# Substitutions in a nanobody against IscA

The target is the Fe-S cluster assembly iron-binding protein IscA from Micrococcales.

Target sequence: MLTVTDNAQAAVKGLTADQTLPESAGLRLSLADDPGKLEVAVVSQPQPTDQVVAGSDANVYVAEDCAEVLEDQTLDAGQTADGIGFSLVPQHAG

Starting nanobody, numbered sequentially along the chain: QVQLQESGGGLVEAGGSLRLSCLGSGLLSSLLAVGWFRQAPGKEREFVASIRHVDGKINYADSVKGRFTISRDNAKNTVYLQMSSLKPEDTAVYYCAGSWGFDYDVWGQGTQVTVSS

Predicted complex (target, then binder):
Amino acid sequence: MLTVTDNAQAAVKGLTADQTLPESAGLRLSLADDPGKLEVAVVSQPQPTDQVVAGSDANVYVAEDCAEVLEDQTLDAGQTADGIGFSLVPQHAG
Amino acid sequence: QVQLQESGGGLVEAGGSLRLSCLGSGLLSSLLAVGWFRQAPGKEREFVASIRHVDGKINYADSVKGRFTISRDNAKNTVYLQMSSLKPEDTAVYYCAGSWGFDYDVWGQGTQVTVSS
């Protein structure tokens, strides 16, 4: 299952801090039109078939069609040249 | 951890064909996508083609559409780039790269393709 670092949990909480969003609001990962990319979106709730990432205080949702490729990945976040960005890192290097 | 090794580069006359191979040391199917990029001397690296593992979705740069074909053979753990109707402007080092979903983070060493007129 995808894991989420403390940095990524904080980033998602920041993105979903809008008082008009329900408590089920979270970050959703899904396939993008570009084959090399995932779509990242703030959503008010998961889709019925989404995987709900366990062990994260922030709500993180994974679309069914990309769940397998993310199974061995960790979602991280950090400062980039363009602000806060998300990244994926293998849970086991090598 | 996935490592990538390109092969199949060389010298070819304009109008000719060449097939590049990208072999993985770990399963390429563990990546979201595998792509080909190229870099000519003094230019920035540019996207050529990509293929997504889960659904086989393919994308090509406009400059190679109709001339290049990306494909994969999961049994051989290999992604191919079939290049046809080659032009001198296709001369570059070609790189195979893998994406987890945000960026292409895994790169091969590159293979030189030189198209003579």

Nothing here is measured: the structures and all effects on binding are a model's predictions.

1. W100F+F102Y ranks worse than the starting nanobody, which remains the working design. In the binder's CDR3, W100 lies against target Q73, L88 and P90, whereas the smaller F100 keeps only Q73. Binder Y102 holds on to target F86 and S87 and makes a backbone hydrogen bond to K37, but loses the contacts F102 has with V40, L75 and L88. Both substitutions give up nonpolar contact, so either could be responsible.

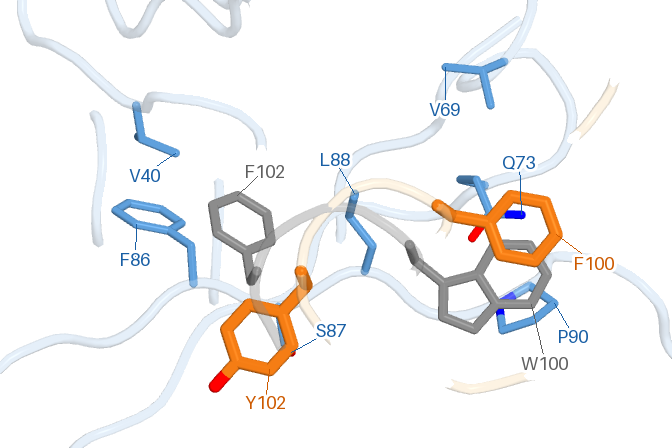
Binder F102Y and W100F near target V40, Q73, F86, L88 and P90, with old side chains in gray, new ones in orange and target residues in blue. Only one of the repeated predictions is pictured each time, with dashes for its possible hydrogen bonds; some don't hold up in repeat predictions, and the text doesn't count them.

2. L32F+R52K+I58T ranks far worse. In the working design, binder L32 in CDR1 rests against target K37, L38 and V69, while R52 in CDR2 lies along target L31 and P35 and hydrogen-bonds to the backbone of A32. Binder I58 is peripheral. The variant cannot be placed reliably, so crowding by phenylalanine and the shorter reach of lysine are only possible explanations.

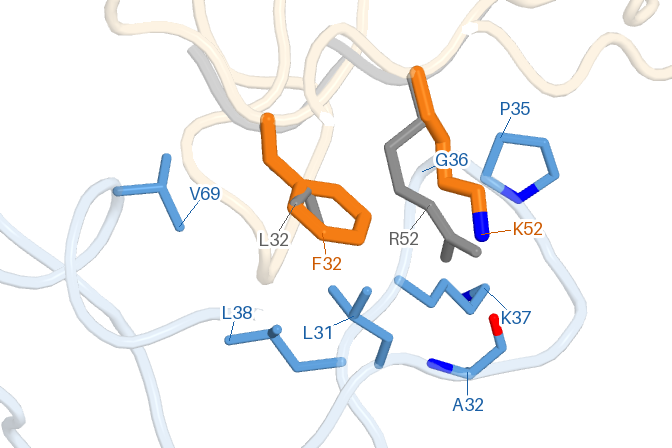
Binder L32F and R52K, overlaid on the earlier design's pose, with target L31, A32, P35, K37, L38 and V69.

3. L32P+K57I+G101F is predicted to diminish binding sharply, and no dependable complex emerges. Besides altering binder L32, it replaces K57, which touches target D33 and P35, and G101, whose backbone hydrogen-bonds to that of target L38. Backbones this close may leave little room for a ring, and proline could distort CDR1, but the effects cannot be separated.

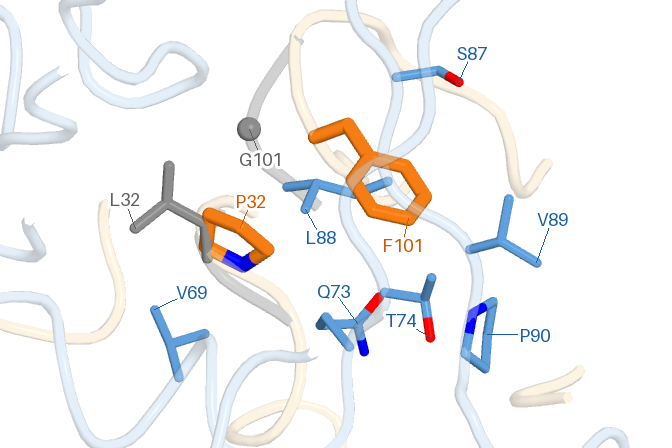
Binder G101F and L32P, superimposed on the earlier design's pose, with target V69, Q73, L88 and P90.

4. With R52G+F102E, predicted affinity is far lower, and the binding geometry is uncertain. Glycine removes the binder side chain that lies along target L31 and P35. Glutamate puts a charge where binder F102 nestles among target V40, L75, F86 and L88. Burying a carboxylate without a partner is generally costly, though either substitution might account for the result.

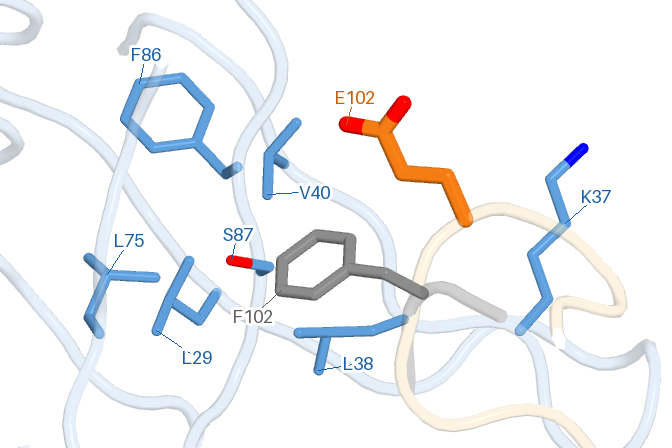
Binder F102E among target L38, V40, L75 and F86.

5. W100Y ranks better and becomes the working design. Binder Y100 meets target Q73, L88 and P90 just as tryptophan does, while binder L32 loses its contact with target V69. The contacts alone do not explain the gain. Tyrosine may simply fit this partly polar patch well, offering a ring to the leucine and proline along with a hydroxyl that is comfortable in water.

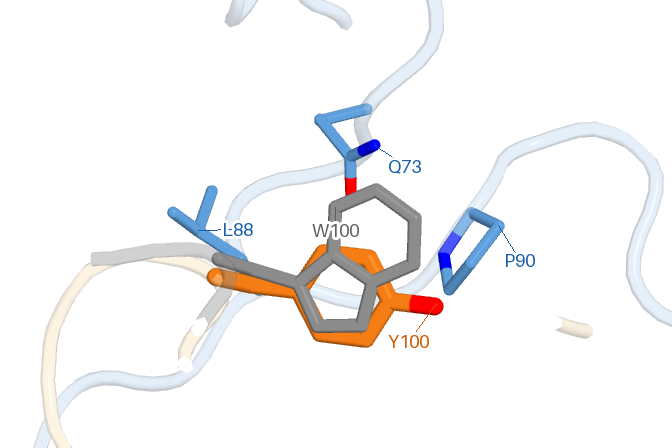
Binder W100Y beside target Q73, L88 and P90.

6. S50E+G101A+F102I is predicted to be severely damaging, leaving the nanobody without a reliable placement. Binder S50 only grazes target P35, but G101 and F102 are central: one pairs with the backbone of target L38, and the other fills the hydrophobic patch while its backbone bonds to target K37. An added methyl followed by a branched side chain could disturb that arrangement, and the new charge may contribute too.

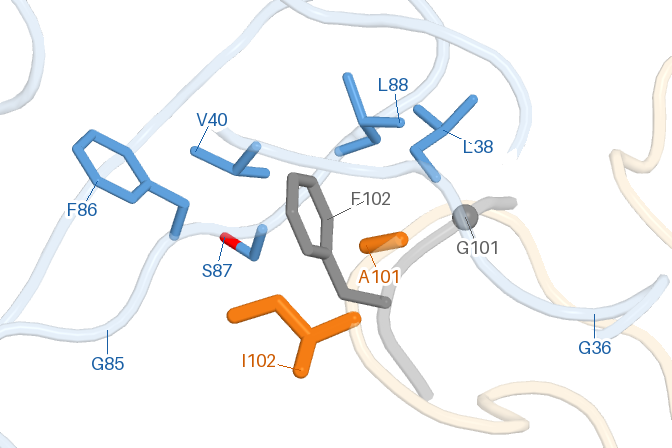
Binder F102I and G101A, laid over the earlier design's pose, with target L38, V40, F86 and L88.

7. A33P+I51M+R52Y ranks far below the working design. Binder A33 and I51 have only glancing contact around target P35, so R52 has the most direct interactions to lose. Tyrosine probably cannot reproduce its hydrogen bond to target A32. With no trustworthy structure for the variant, however, a change in the nanobody's own shape from the other substitutions is also plausible.

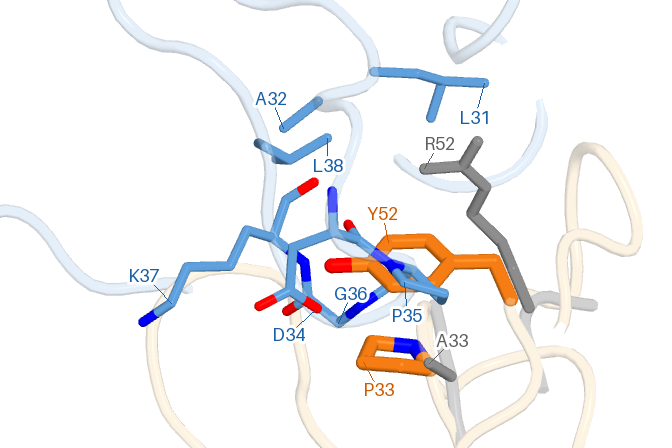
Binder R52Y and A33P, overlaid on the earlier design's pose, with target L31, A32, P35 and G36.

8. Predicted affinity falls steeply with G101I+F102L+Y104M, and the model settles on no clear binding mode. Binder Y104 merely brushes target G36, so suspicion falls more on the other two positions. Isoleucine adds bulk beside the backbone bond to target L38, and leucine, although hydrophobic, lacks the broad, flat face of binder F102.

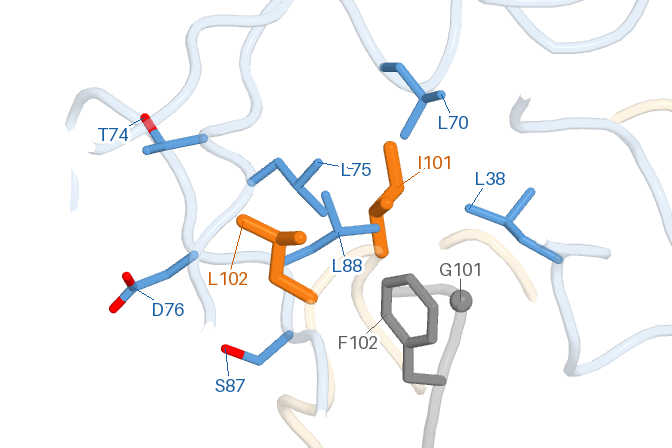
Binder F102L and G101I, superimposed on the earlier design's pose, with target L38, L75, S87 and L88.

9. D103E is predicted to be tolerated, ranking about the same, and is not carried forward. Binder D103 makes only marginal contact with target K37, and E103 finds no lasting partner. Lengthening a peripheral side chain while keeping its charge appears to matter little here.

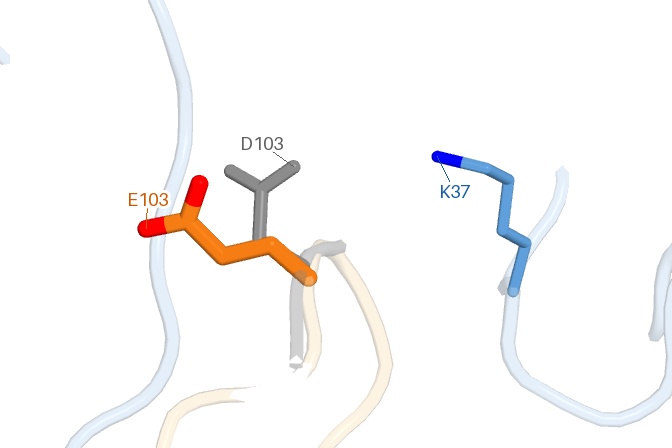
Binder D103E near target K37.

10. S29N+S30D+N59R is predicted to boost binding, and all three substitutions enter the working design. Binder R59 keeps the contact N59 has with target P35 and adds a salt bridge to D34, whose backbone also gains a hydrogen bond from binder R52. In CDR1, N29 stays marginal, while D30 gains a backbone hydrogen bond to target Q73 but sits near the like charge of target D72. The salt bridge is an appealing explanation, although it is not tested alone.

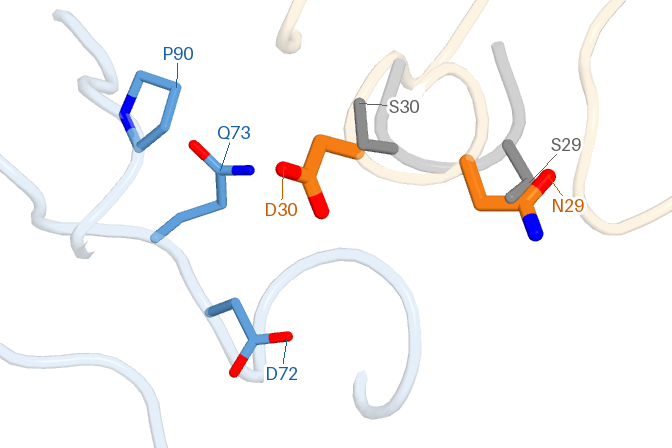
Binder S30D and S29N with target D72, Q73 and P90.

11. R52K+I58T ranks far worse and yields no credible complex. These substitutions appear in variant 2, and here they are damaging without L32F. Binder R52 now hydrogen-bonds to the backbone at both target A32 and D34, a span that suits a forked guanidinium group better than a single amine. Binder I58 hardly reaches target P35, but its replacement cannot be excluded as a cause.

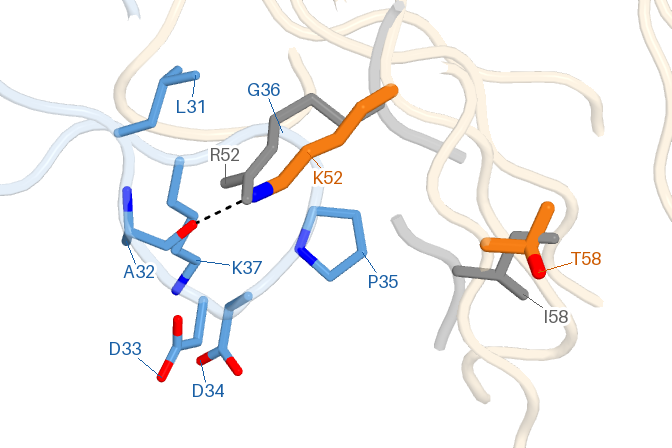
Binder R52K and I58T beside the target stretch from L31 to K37.

12. D30S+Y100W, which restores two starting residues, lowers predicted affinity. Binder S30 removes the like-charge pairing with target D72 but loses the backbone hydrogen bond to Q73. Binder W100 touches the same target residues as Y100. The outcome agrees with the preference for tyrosine in variant 5, so it does not establish that aspartate helps at position 30.

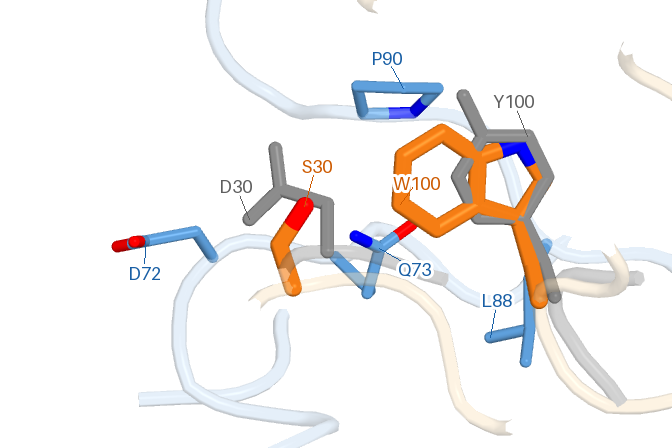
Binder Y100W and D30S with target D72, Q73, L88 and P90.

13. S50A+F102R is predicted to diminish binding greatly. Binder A50 and A33 both gain contact with target P35. Binder R102 keeps the backbone hydrogen bond to target K37, but lies against G85 and abandons V40, L75, F86, S87 and L88. The likely lesson is that the backbone bond cannot make up for leaving the hydrophobic patch unfilled.

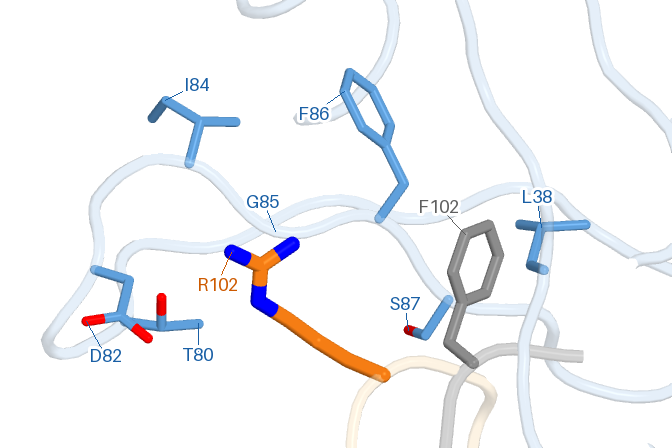
Binder F102R with target L38, I84, G85, F86 and S87.

14. D30R+L31F is predicted to be advantageous, and the pair is carried forward. Binder R30 forms a salt bridge with target D72, turning a likely repulsion into an attraction, and hydrogen-bonds to the backbone of target H92 in place of the earlier bond to Q73. Binder F31, like the leucine before it, only skims target V69, and binder R52 loses its bond to target D34. The contacts point to the charge reversal, though F31 may share the credit.

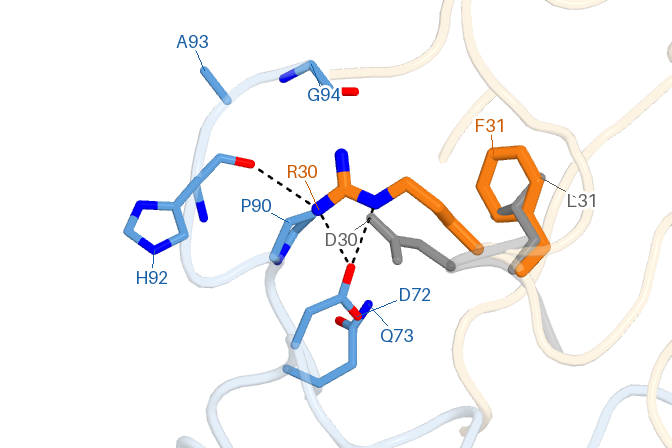
Binder D30R and L31F with target D72, Q73, P90 and H92.

15. R52K alone ranks far worse, with no reliable placement on the target. This isolates a substitution shared by variants 2 and 11 and shows that positive charge is not enough at binder position 52. Arginine's length and flat, hydrogen-bonding tip probably let it lie against target L31 and P35 while reaching the backbone of A32.

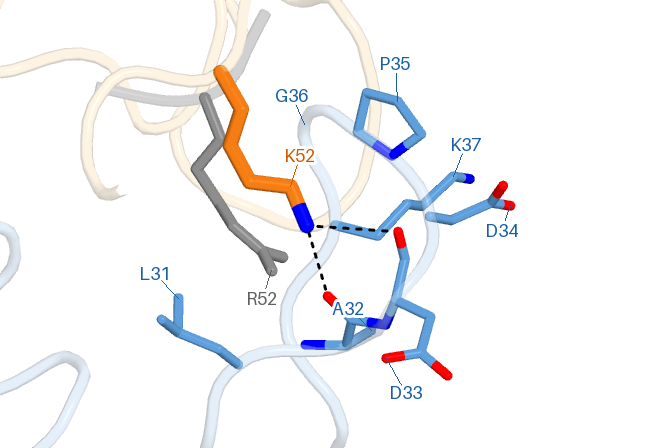
Binder R52K with target L31, A32, D34 and P35.

16. For R59Y+Y100G+D103V, predicted affinity is much lower. Binder Y59 still touches target P35 but forfeits the salt bridge to D34, and G100 has no ring to cover target Q73, L88 and P90. Binder V103 makes no stable contact. Elsewhere, binder R30 loses its bond to target H92, while L32 regains target V69. The missing ring and salt bridge are the likeliest causes, in unknown proportion.

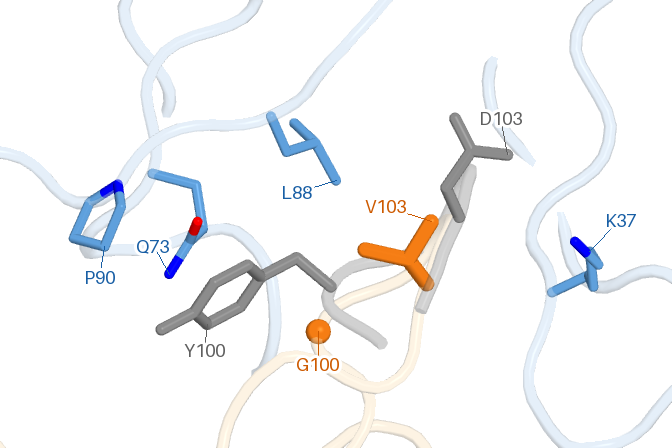
Binder Y100G and D103V with target K37, Q73, L88 and P90.

17. S99R+F102Y is predicted to be highly damaging, and its position on the target is unresolved. The small binder S99 sits against target G36 and hydrogen-bonds to its backbone, where arginine may not fit. Tyrosine at binder position 102 would bring a hydroxyl into the hydrophobic patch, a possible liability shared with variant 1, although neither variant isolates it.

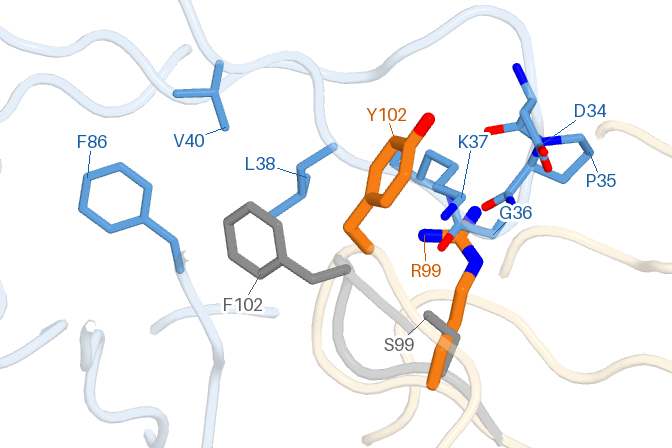
Binder F102Y and S99R, laid over the earlier design's pose, with target G36, K37, L38, V40 and F86.

The best design overall is variant 14, which carries S29N+S30R+L31F+N59R+W100Y relative to the start. It ranks far better than the starting nanobody, and its interface is predicted with confidence.

Final sequence: QVQLQESGGGLVEAGGSLRLSCLGSGLLNRFLAVGWFRQAPGKEREFVASIRHVDGKIRYADSVKGRFTISRDNAKNTVYLQMSSLKPEDTAVYYCAGSYGFDYDVWGQGTQVTVSS

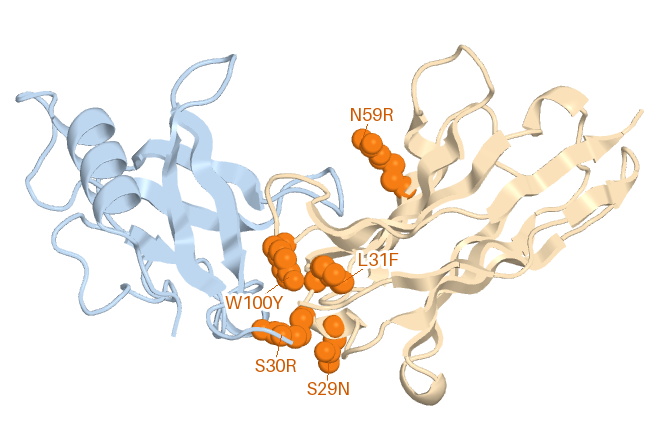
The whole final complex, with the target in pale blue, the binder in pale orange and the side chains that differ from the start as orange spheres.

Against this target, the predictions favor a CDR3 that alternates small and aromatic residues. Binder S99 and G101 hydrogen-bond to the target backbone at G36 and L38. Binder Y100 covers target Q73, L88 and P90, where it is preferred to tryptophan, and F102 fills the patch formed by target V40, L75, F86 and L88. Every variant that alters binder position 99, 101 or 102 ranks lower, though always with other substitutions present. The cautious course is to avoid bulk at 99 and 101, keep the ring at 100, and keep charged, polar or aliphatic replacements out of 102.

In CDR2, the predictions favor arginine at binder position 52, against target L31, A32 and P35, where even lysine is strongly disfavored. Binder V54, along with L32 in CDR1, supplies nonpolar contact nearby.

Around this core, the predictions favor positive side chains facing the target's aspartates: binder R30 with target D72, K57 with D33, and R59 with D34. None of these pairs is tested alone, but together they suggest preserving the aromatic contacts and backbone bonds while seeking gains through complementary charge at the rim.